Designing a minibinder against a YbjN domain-containing protein

The target is a YbjN domain-containing protein from Acidithiobacillaceae.

Target sequence: MNHVEVVEKLFMELEWEAKMLPDYPVMTCALQVPNGTLDIFCHVHADRERILFYLRPQNLDITANKRLAVAEFVTRANYGLSLGNFELDMEDGEINFKTILQAPEAVLSTALLRPYLLLGVETINHYLPGLDKVLAGQETPAAAIKALETGTAVH

Starting binder sequence: MKKLELSKEDKKTLKRYLPFLKIILKKYRKKFKSDEDRFDYFIERSSSFEDALKLLSDFFKKADKLQ

The predicted pose of the binder on its target:
Amino acid sequence: MNHVEVVEKLFMELEWEAKMLPDYPVMTCALQVPNGTLDIFCHVHADRERILFYLRPQNLDITANKRLAVAEFVTRANYGLSLGNFELDMEDGEINFKTILQAPEAVLSTALLRPYLLLGVETINHYLPGLDKVLAGQETPAAAIKALETGTAVH
Amino acid sequence: MKKLELSKEDKKTLKRYLPFLKIILKKYRKKFKSDEDRFDYFIERSSSFEDALKLLSDFFKKADKLQ
């Protein structure tokens, strides 16, 4: 089973309706989570034996005047994460959470791939409420992160 | 006067891919000034949703060869 087929099987096992591009190994779906809606992208780099997941909160408007505060928030959230990281585009406010699996010479399975997707989903869902408060001006980045990290385990 | 009209779900699907195009294809970041320009580019050049997805695939393939 090639890498694309394994990713397709993973989405089928999760019962997520994935859309694939014709003749290019990218899949996408939308996922409802407790704290929002995520767009999920999976890019299969067969030549590099690599699979990337990008998770992006829908309808999040990070305006120019909020980007430094959001940059501090994601920098604090990233510190100590065991898998993946947030990325913020300072030019337009786009934010995503990225995980990557490098699998050279490995037989890929859905069991191997699953945590790279699901831990990312749980991580972004965990941090979204603090991000929302920072965007609303209700908390500083430091206070928002402290509240999230003292209350529950993070990955 | 005719303009490709997409269903609500097909619009959401196409719009979901467009930020990923920016991330993967750093050179195309400068070609399109906004997400609306990217969307319009594909709509204006496609006679169906499937054509839009195929055109998007062609952009990704080209970007891979440049890397």
């Amino acid at each position: 089973m090639n890498h694309v087929e394994v990713v397709e099987k993973l989405f089928m096992e999760l019962e997520w309706e994935a859309k694939m591009l014709p003749d290019y190994p990218v899949m996408t779906c939308a996922l409802q989570v407790p704290n929002g809606t995520l767009d999920i992208f999976c890019h299969v780099h067969a030549d590099r034996e690599r699979i990337l997941f990008y998770l992006r909160p829908q309808n999040l408007d990070i305006t120019a005047n909020k980007r430094l505060a959001v940059a501090e928030f994601v920098t604090r959230a990233n510190y100590g994460l065991s898998l993946g990281n947030f990325e913020l585009d300072m030019e337009d406010g786009e934010i995503n959470f990225k995980t990557i699996l490098q699998a050279p010479e490995a037989v890929l399975s859905t069991a191997l791939l699953r945590p790279y997707l699901l831990l990312g989903v749980e991580t972004i869902n965990h941090y979204l409420p603090g991000l929302d408060k920072v965007l609303a001006g209700q908390e500083t980045p430091a206070a928002a992160i402290k509240a999230l990290e003292t209350g529950t385990a993070v990955h | 006067m005719k303009k490709l009209e997409l269903s609500k779900e097909d619009k959401k699907t196409l719009k979901r891919y467009l930020p990923f195009l920016k991330i993967i294809l750093k050179k195309y970041r400068k070609k399109f000034k906004s997400d609306e320009d990217r969307f319009d580019y594909f709509i204006e050049r496609s006679s169906s949703f499937e054509d839009a997805l195929k055109l998007l695939s062609d952009f990704f393939k080209k970007a891979d060869k440049l890397q």

Every structure and effect described here comes from computational prediction, and none has been confirmed by experiment.

Candidate 1. The starting design is the current lead, and it has no reliable modelled placement on the target, so Y17 in its first helix has no known partners. What happens when Y17K trades this aromatic ring for a flexible, positively charged chain? Result: Predicted binding is reduced. The placement remains uncertain, so contacts cannot explain the loss, and the substitution is dropped.

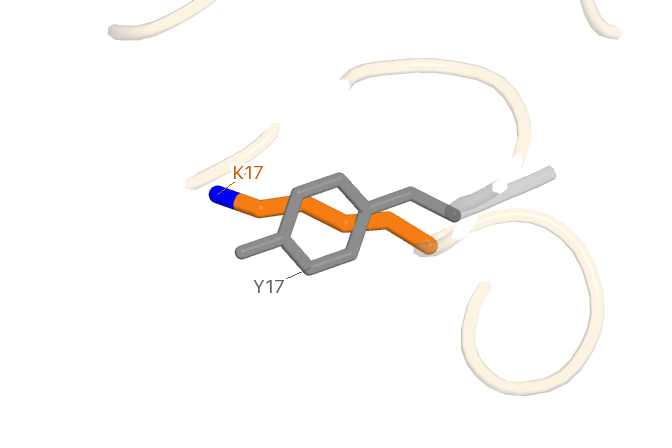
Y17K, with the old binder overlaid on the new pose and no target residue near enough to draw; close-ups show the old side chain in gray, the new in orange and target residues in blue. Dashes in these pictures mark polar contacts in a single prediction; only those that persist from model to model count as bonds in the text.

Candidate 2. Binder F20, also in helix 1, likewise has no assignable contacts. Does adding a hydroxyl to its ring, through F20Y, make a difference? Result: The substitution is predicted to be neutral. Y20 is modelled against target F41 and Y54, aromatic strand residues that are plausible partners for a ring, but the starting design stays the lead.

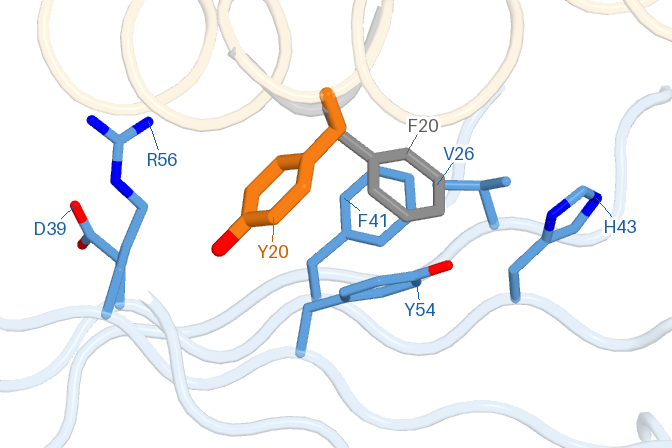
F20Y, shown with target V26, D39, F41, H43, Y54 and R56.

Candidate 3. How does the binder fare if F20N replaces that same ring, its partners still unknown, with a small polar amide? Result: Predicted affinity decreases, and F20 is kept. No dependable binding arrangement emerges. Since tyrosine is tolerated here and asparagine is less so, the position may need a sizeable ring.

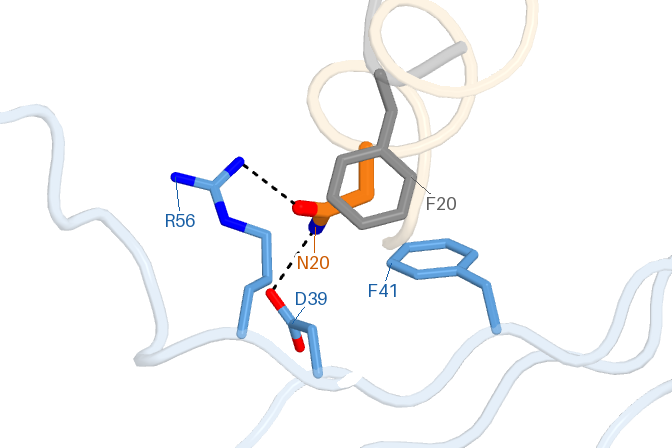
F20N, with the old binder overlaid on the new pose, near target D39, F41 and R56.

Candidate 4. Binder P19 lies within helix 1 and has no established contacts in the unsettled starting complex. What does P19F do? Result: It is expected to enhance affinity, and this candidate becomes the current lead. F19 rests against target R56 and E94, whose side chains offer stretches of carbon for a ring to lie on. Removing proline may also steady the helix, because proline lacks the backbone NH used in helical hydrogen bonding.

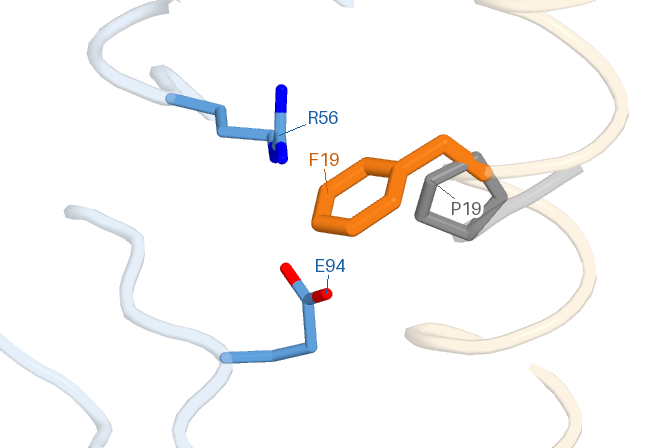
P19F, beside target R56 and E94.

Candidate 5. In helix 3, binder S57 only grazes L21, P22 and Y24 in a target loop. What follows when S57W puts the largest side chain there? Result: The substitution is predicted to destabilize the complex severely and is discarded. The binder no longer has a trustworthy placement. A likely reason is that helix 3 runs too close to this loop to leave room for tryptophan.

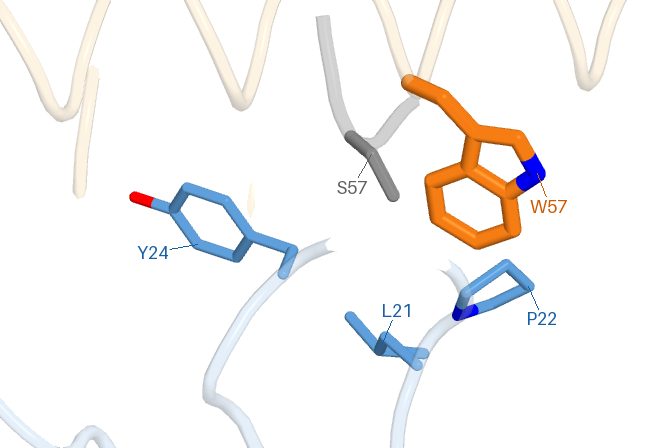
S57W, with target L21, P22 and Y24.

Candidate 6. In the current lead, binder Y17 hydrogen bonds to the backbone of target K19, L21 and V26, and lies against target L21, V26 and T28. What is the effect of removing its hydroxyl with Y17F? Result: Predicted binding is improved, and F17 is carried forward. The hydrogen bonds disappear, while the ring now touches target K19, M20, L21, V26, M27 and T28. A buried hydroxyl must give up its bonds to water, so a plain ring may settle into this partly hydrophobic site at lower cost.

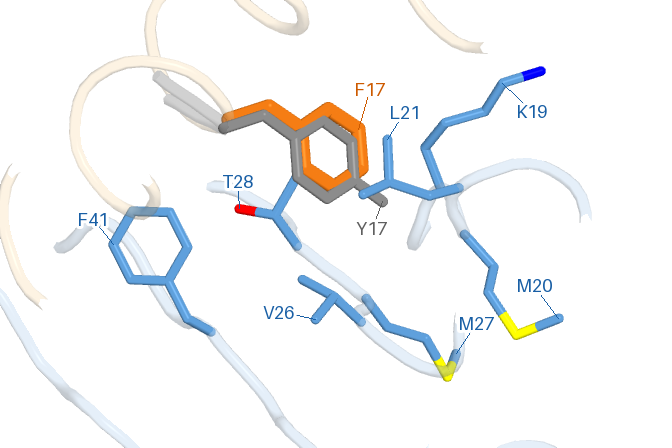
Y17F, among target K19, M20, L21, V26, M27, T28 and F41.

Candidate 7. Binder F20 now sits against target V26, F41, H43 and Y54, and binder I24, one helical turn along, contacts target Y54. How do F20Y and I24Q, both making helix 1 more polar, work together? Result: Predicted affinity increases, and both enter the lead. Y20 retains the ring contacts and adds a hydrogen bond to target H43, which Q24 only brushes. Binder R16 gains a hydrogen bond to target T28, and binder F19 and I23 reach target Y54, although salt bridges from binder K22 to target E94 and binder R29 to target D89 are lost. The helix may be seated better on the strands. F20Y alone was neutral in the starting design, so neither substitution can be given the credit.

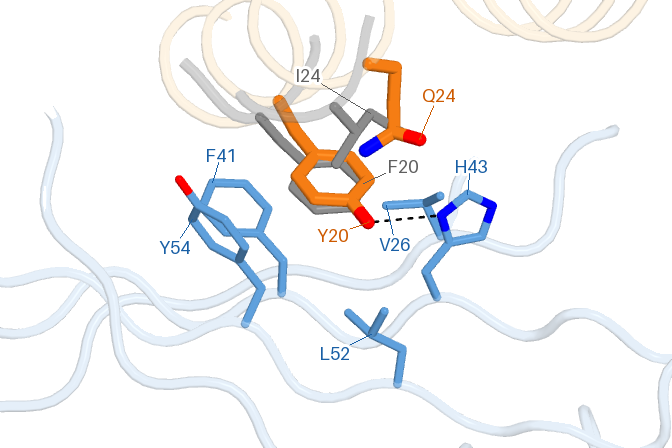
F20Y and I24Q, with target V26, F41, H43, L52 and Y54.

Candidate 8. Binder Y20 contacts target V26, F41, H43 and Y54, binder Q24 is just within reach of target H43, and F60 in helix 3 leans on target L21 and Y24. What comes of combining Y20Q, Q24M and F60W? Result: The set is predicted to be strongly deleterious, so the lead stands. Q20 still meets target F41 and Y54 but loses V26 and the hydrogen bond to H43, and binder F19 slips off target F41 and Y54. M24 rests on target H43, W60 extends to target V26 and F41, and the salt bridges lost in candidate 7 return, yet these do not compensate. Losing the ring at position 20 is a plausible cause, consistent with F20N, though it is not isolated here.

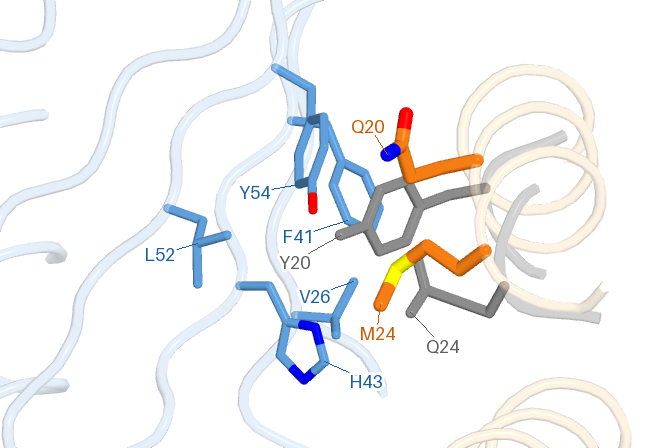
Y20Q and Q24M, with target V26, F41, H43, L52 and Y54.

Candidate 9. The lead still has Y20 hydrogen bonded to target H43 amid the aromatic strand residues, and F60 against target L21 and Y24. What if Y20W enlarges one ring while F60K swaps the other for a charged chain? Result: Predicted binding is sharply reduced, and neither is kept. W20 reaches target Y24 but gives up target Y54 and the hydrogen bond, and binder F19 and I23 also leave Y54. K60 lies by target D23 and Y24, no longer covering target L21. An oversized ring at 20, the loss of hydrophobic surface at 60, or both could be responsible.

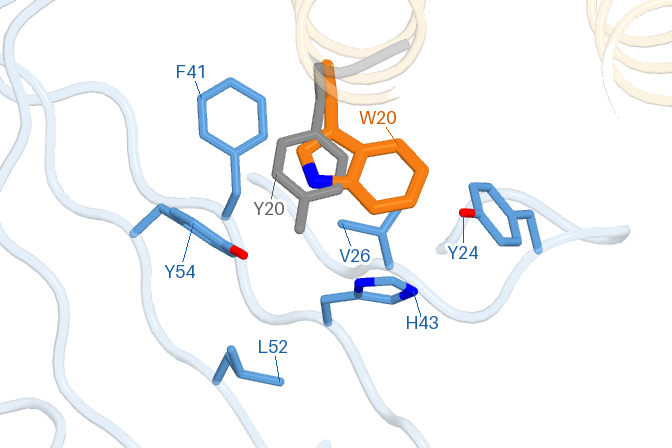
Y20W, with target Y24, V26, F41, H43, L52 and Y54.

Candidate 10. Binder F17 nestles among target K19, M20, L21, V26 and T28. In helix 3, K54 touches target P22, and K61 touches target D23 and Y24. How does the complex respond to F17H, K54E and K61R? Result: Together they are expected to reduce affinity greatly, and the lead is unchanged. H17 hydrogen bonds to the backbone of target K19 but loses target M20 and V26. E54 stays on target P22, and R61 bonds to the backbone of target D23, while binder F19 and I23 lose target Y54. A polar ring may suit position 17 poorly, as candidate 6 suggests, but E54 also brings negative charge toward a loop containing target D23, and the effects cannot be separated.

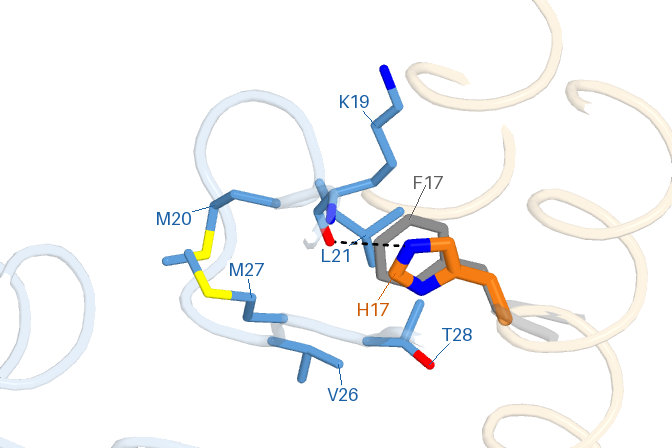
F17H, among target K19, M20, L21, V26, M27 and T28.

Candidate 11. In helix 1, binder T13 touches target K19, whereas binder K12 and the loop residue R29 make no lasting contact with the target. What do K12D, T13I and R29G do as a group? Result: They are predicted to stabilize the complex, and all three join the lead. I13 still meets target K19, and D12 and G29 remain without steady partners. The only new feature is binder E9 approaching target E17, a like-charge pairing that should not help. Isoleucine may suit the carbon chain of lysine better than threonine does, but the contacts leave the gain unexplained.

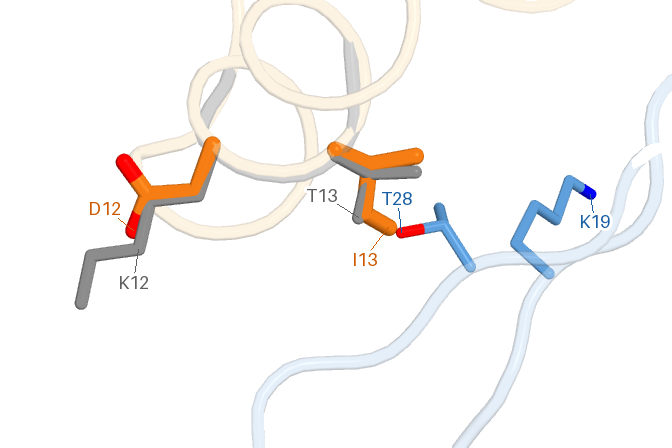
T13I and K12D, with target K19 and T28.

Candidate 12. L66, near the end of the binder's third helix, has no persistent target partner. Does it matter if L66E makes it acidic? Result: Predicted binding is essentially unchanged, and L66 stays. E66 is no more involved with the target, which probably explains why so different a side chain is tolerated.

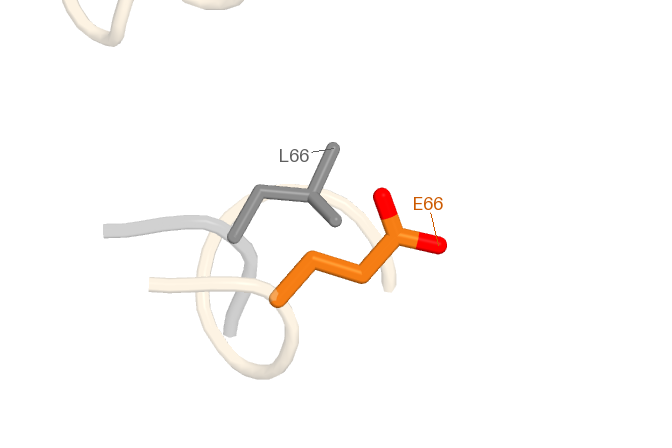
L66E, with no target residue near enough to draw.

Candidate 13. Binder F49 in helix 3 makes only glancing contact with target K19. What does the added hydroxyl of F49Y bring? Result: The substitution is predicted to be neutral and is not adopted. Y49 is just as marginal, and its hydroxyl finds no target partner. Binder L53 loses contact with target K19, at little apparent cost.

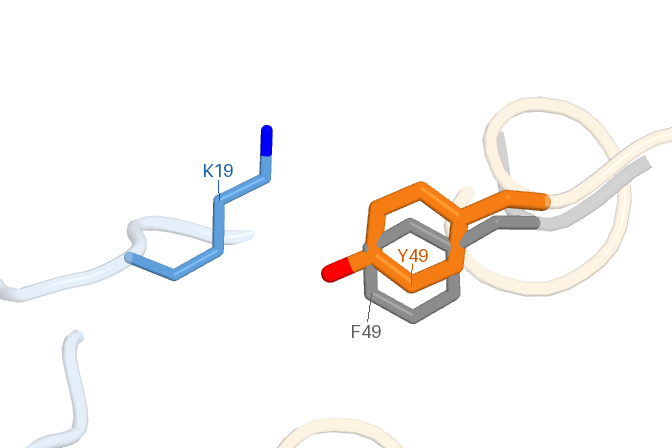
F49Y, beside target K19.

Candidate 14. Neither binder L18 in helix 1 nor binder K62 in helix 3 consistently touches the target. What happens when L18A shortens one and K62E reverses the charge of the other? Result: Predicted affinity holds about level, leaving the lead in place. Both new residues stay out of the interface. Contacts from binder L53 to target K19 and binder K54 to target P22 lapse, suggesting that these are not essential.

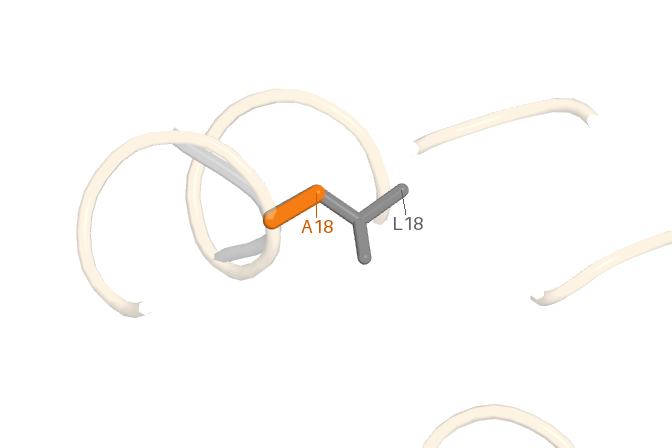
L18A, with no target residue near enough to draw.

Candidate 15. Binder I13 touches target K19, binder F17 lies against target K19, L21, V26 and T28, and binder F19 spans target F41, Y54, R56 and E94. How do I13T, F17Y and F19N affect this face of helix 1? Result: Predicted affinity decreases steeply, and all three are rejected. T13 keeps its contact and Y17 recovers its backbone hydrogen bonds, but N19 reaches only target R56. Binder I23 and K26 lose their hold on target E94, although binder K22 forms a salt bridge with it. Y17 already compared unfavorably with F17, and losing the broad ring at 19 probably adds to the cost.

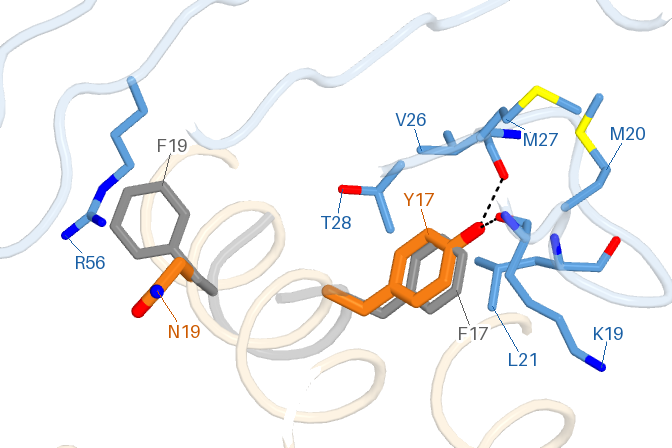
F17Y and F19N, with target K19, M20, L21, V26, M27, T28 and R56.

Candidate 16. In helix 3, binder D64 lies against target Y24 and hydrogen bonds to it, while binder F49 skims target K19. What results from pairing F49Y with the longer acid of D64E? Result: The pair is predicted to be neutral, and the lead is retained. E64 preserves both interactions with target Y24, and Y49 remains peripheral. Binder F60 gains target V26 as binder L53 loses target K19. Either acid seems able to reach the tyrosine.

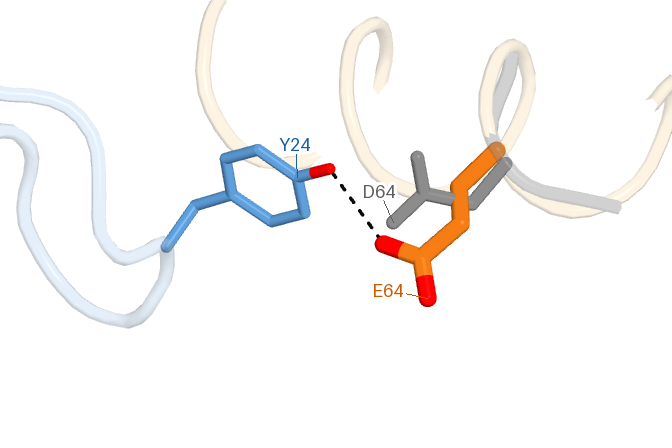
D64E, beside target Y24.

The best design overall is candidate 11, which carries K12D, T13I, Y17F, P19F, F20Y, I24Q and R29G. Its predicted binding is greatly improved over the start, and its interface is modelled with confidence.

Final binder sequence: MKKLELSKEDKDILKRFLFYLKIQLKKYGKKFKSDEDRFDYFIERSSSFEDALKLLSDFFKKADKLQ

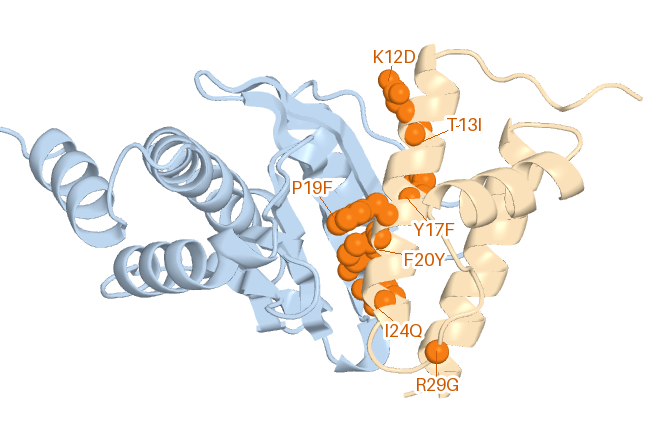
The final complex, with the target in pale blue, the binder in pale orange and side chains that differ from the start as orange spheres.

For this target, the predictions favor a helix that presents a cluster of aromatic rings to the strands. Binder position 17 does best with phenylalanine against target L21, V26 and T28, even at the price of hydrogen bonds. Position 19 favors phenylalanine across target F41, Y54, R56 and E94. Position 20 suits tyrosine or phenylalanine against target V26, F41 and Y54, with tyrosine also bonding to target H43. Around them, binder R16 hydrogen bonds to target T28, I23 contacts target Y54 and E94, and K26 forms salt bridges with target D89, D92 and E94, although these three positions were never varied.

Along the target loop from L21 to Y24, the predictions favor a small residue at binder position 57, and are consistent with keeping phenylalanine at 60 and either acid at 64. Binder positions 18, 49, 62 and 66 tolerate the changes tried. The predictions argue against tryptophan at 57, polar or charged residues at 17, and amides in place of the rings at 19 and 20. They also caution against giving up ring contacts for extra hydrogen bonds or salt bridges.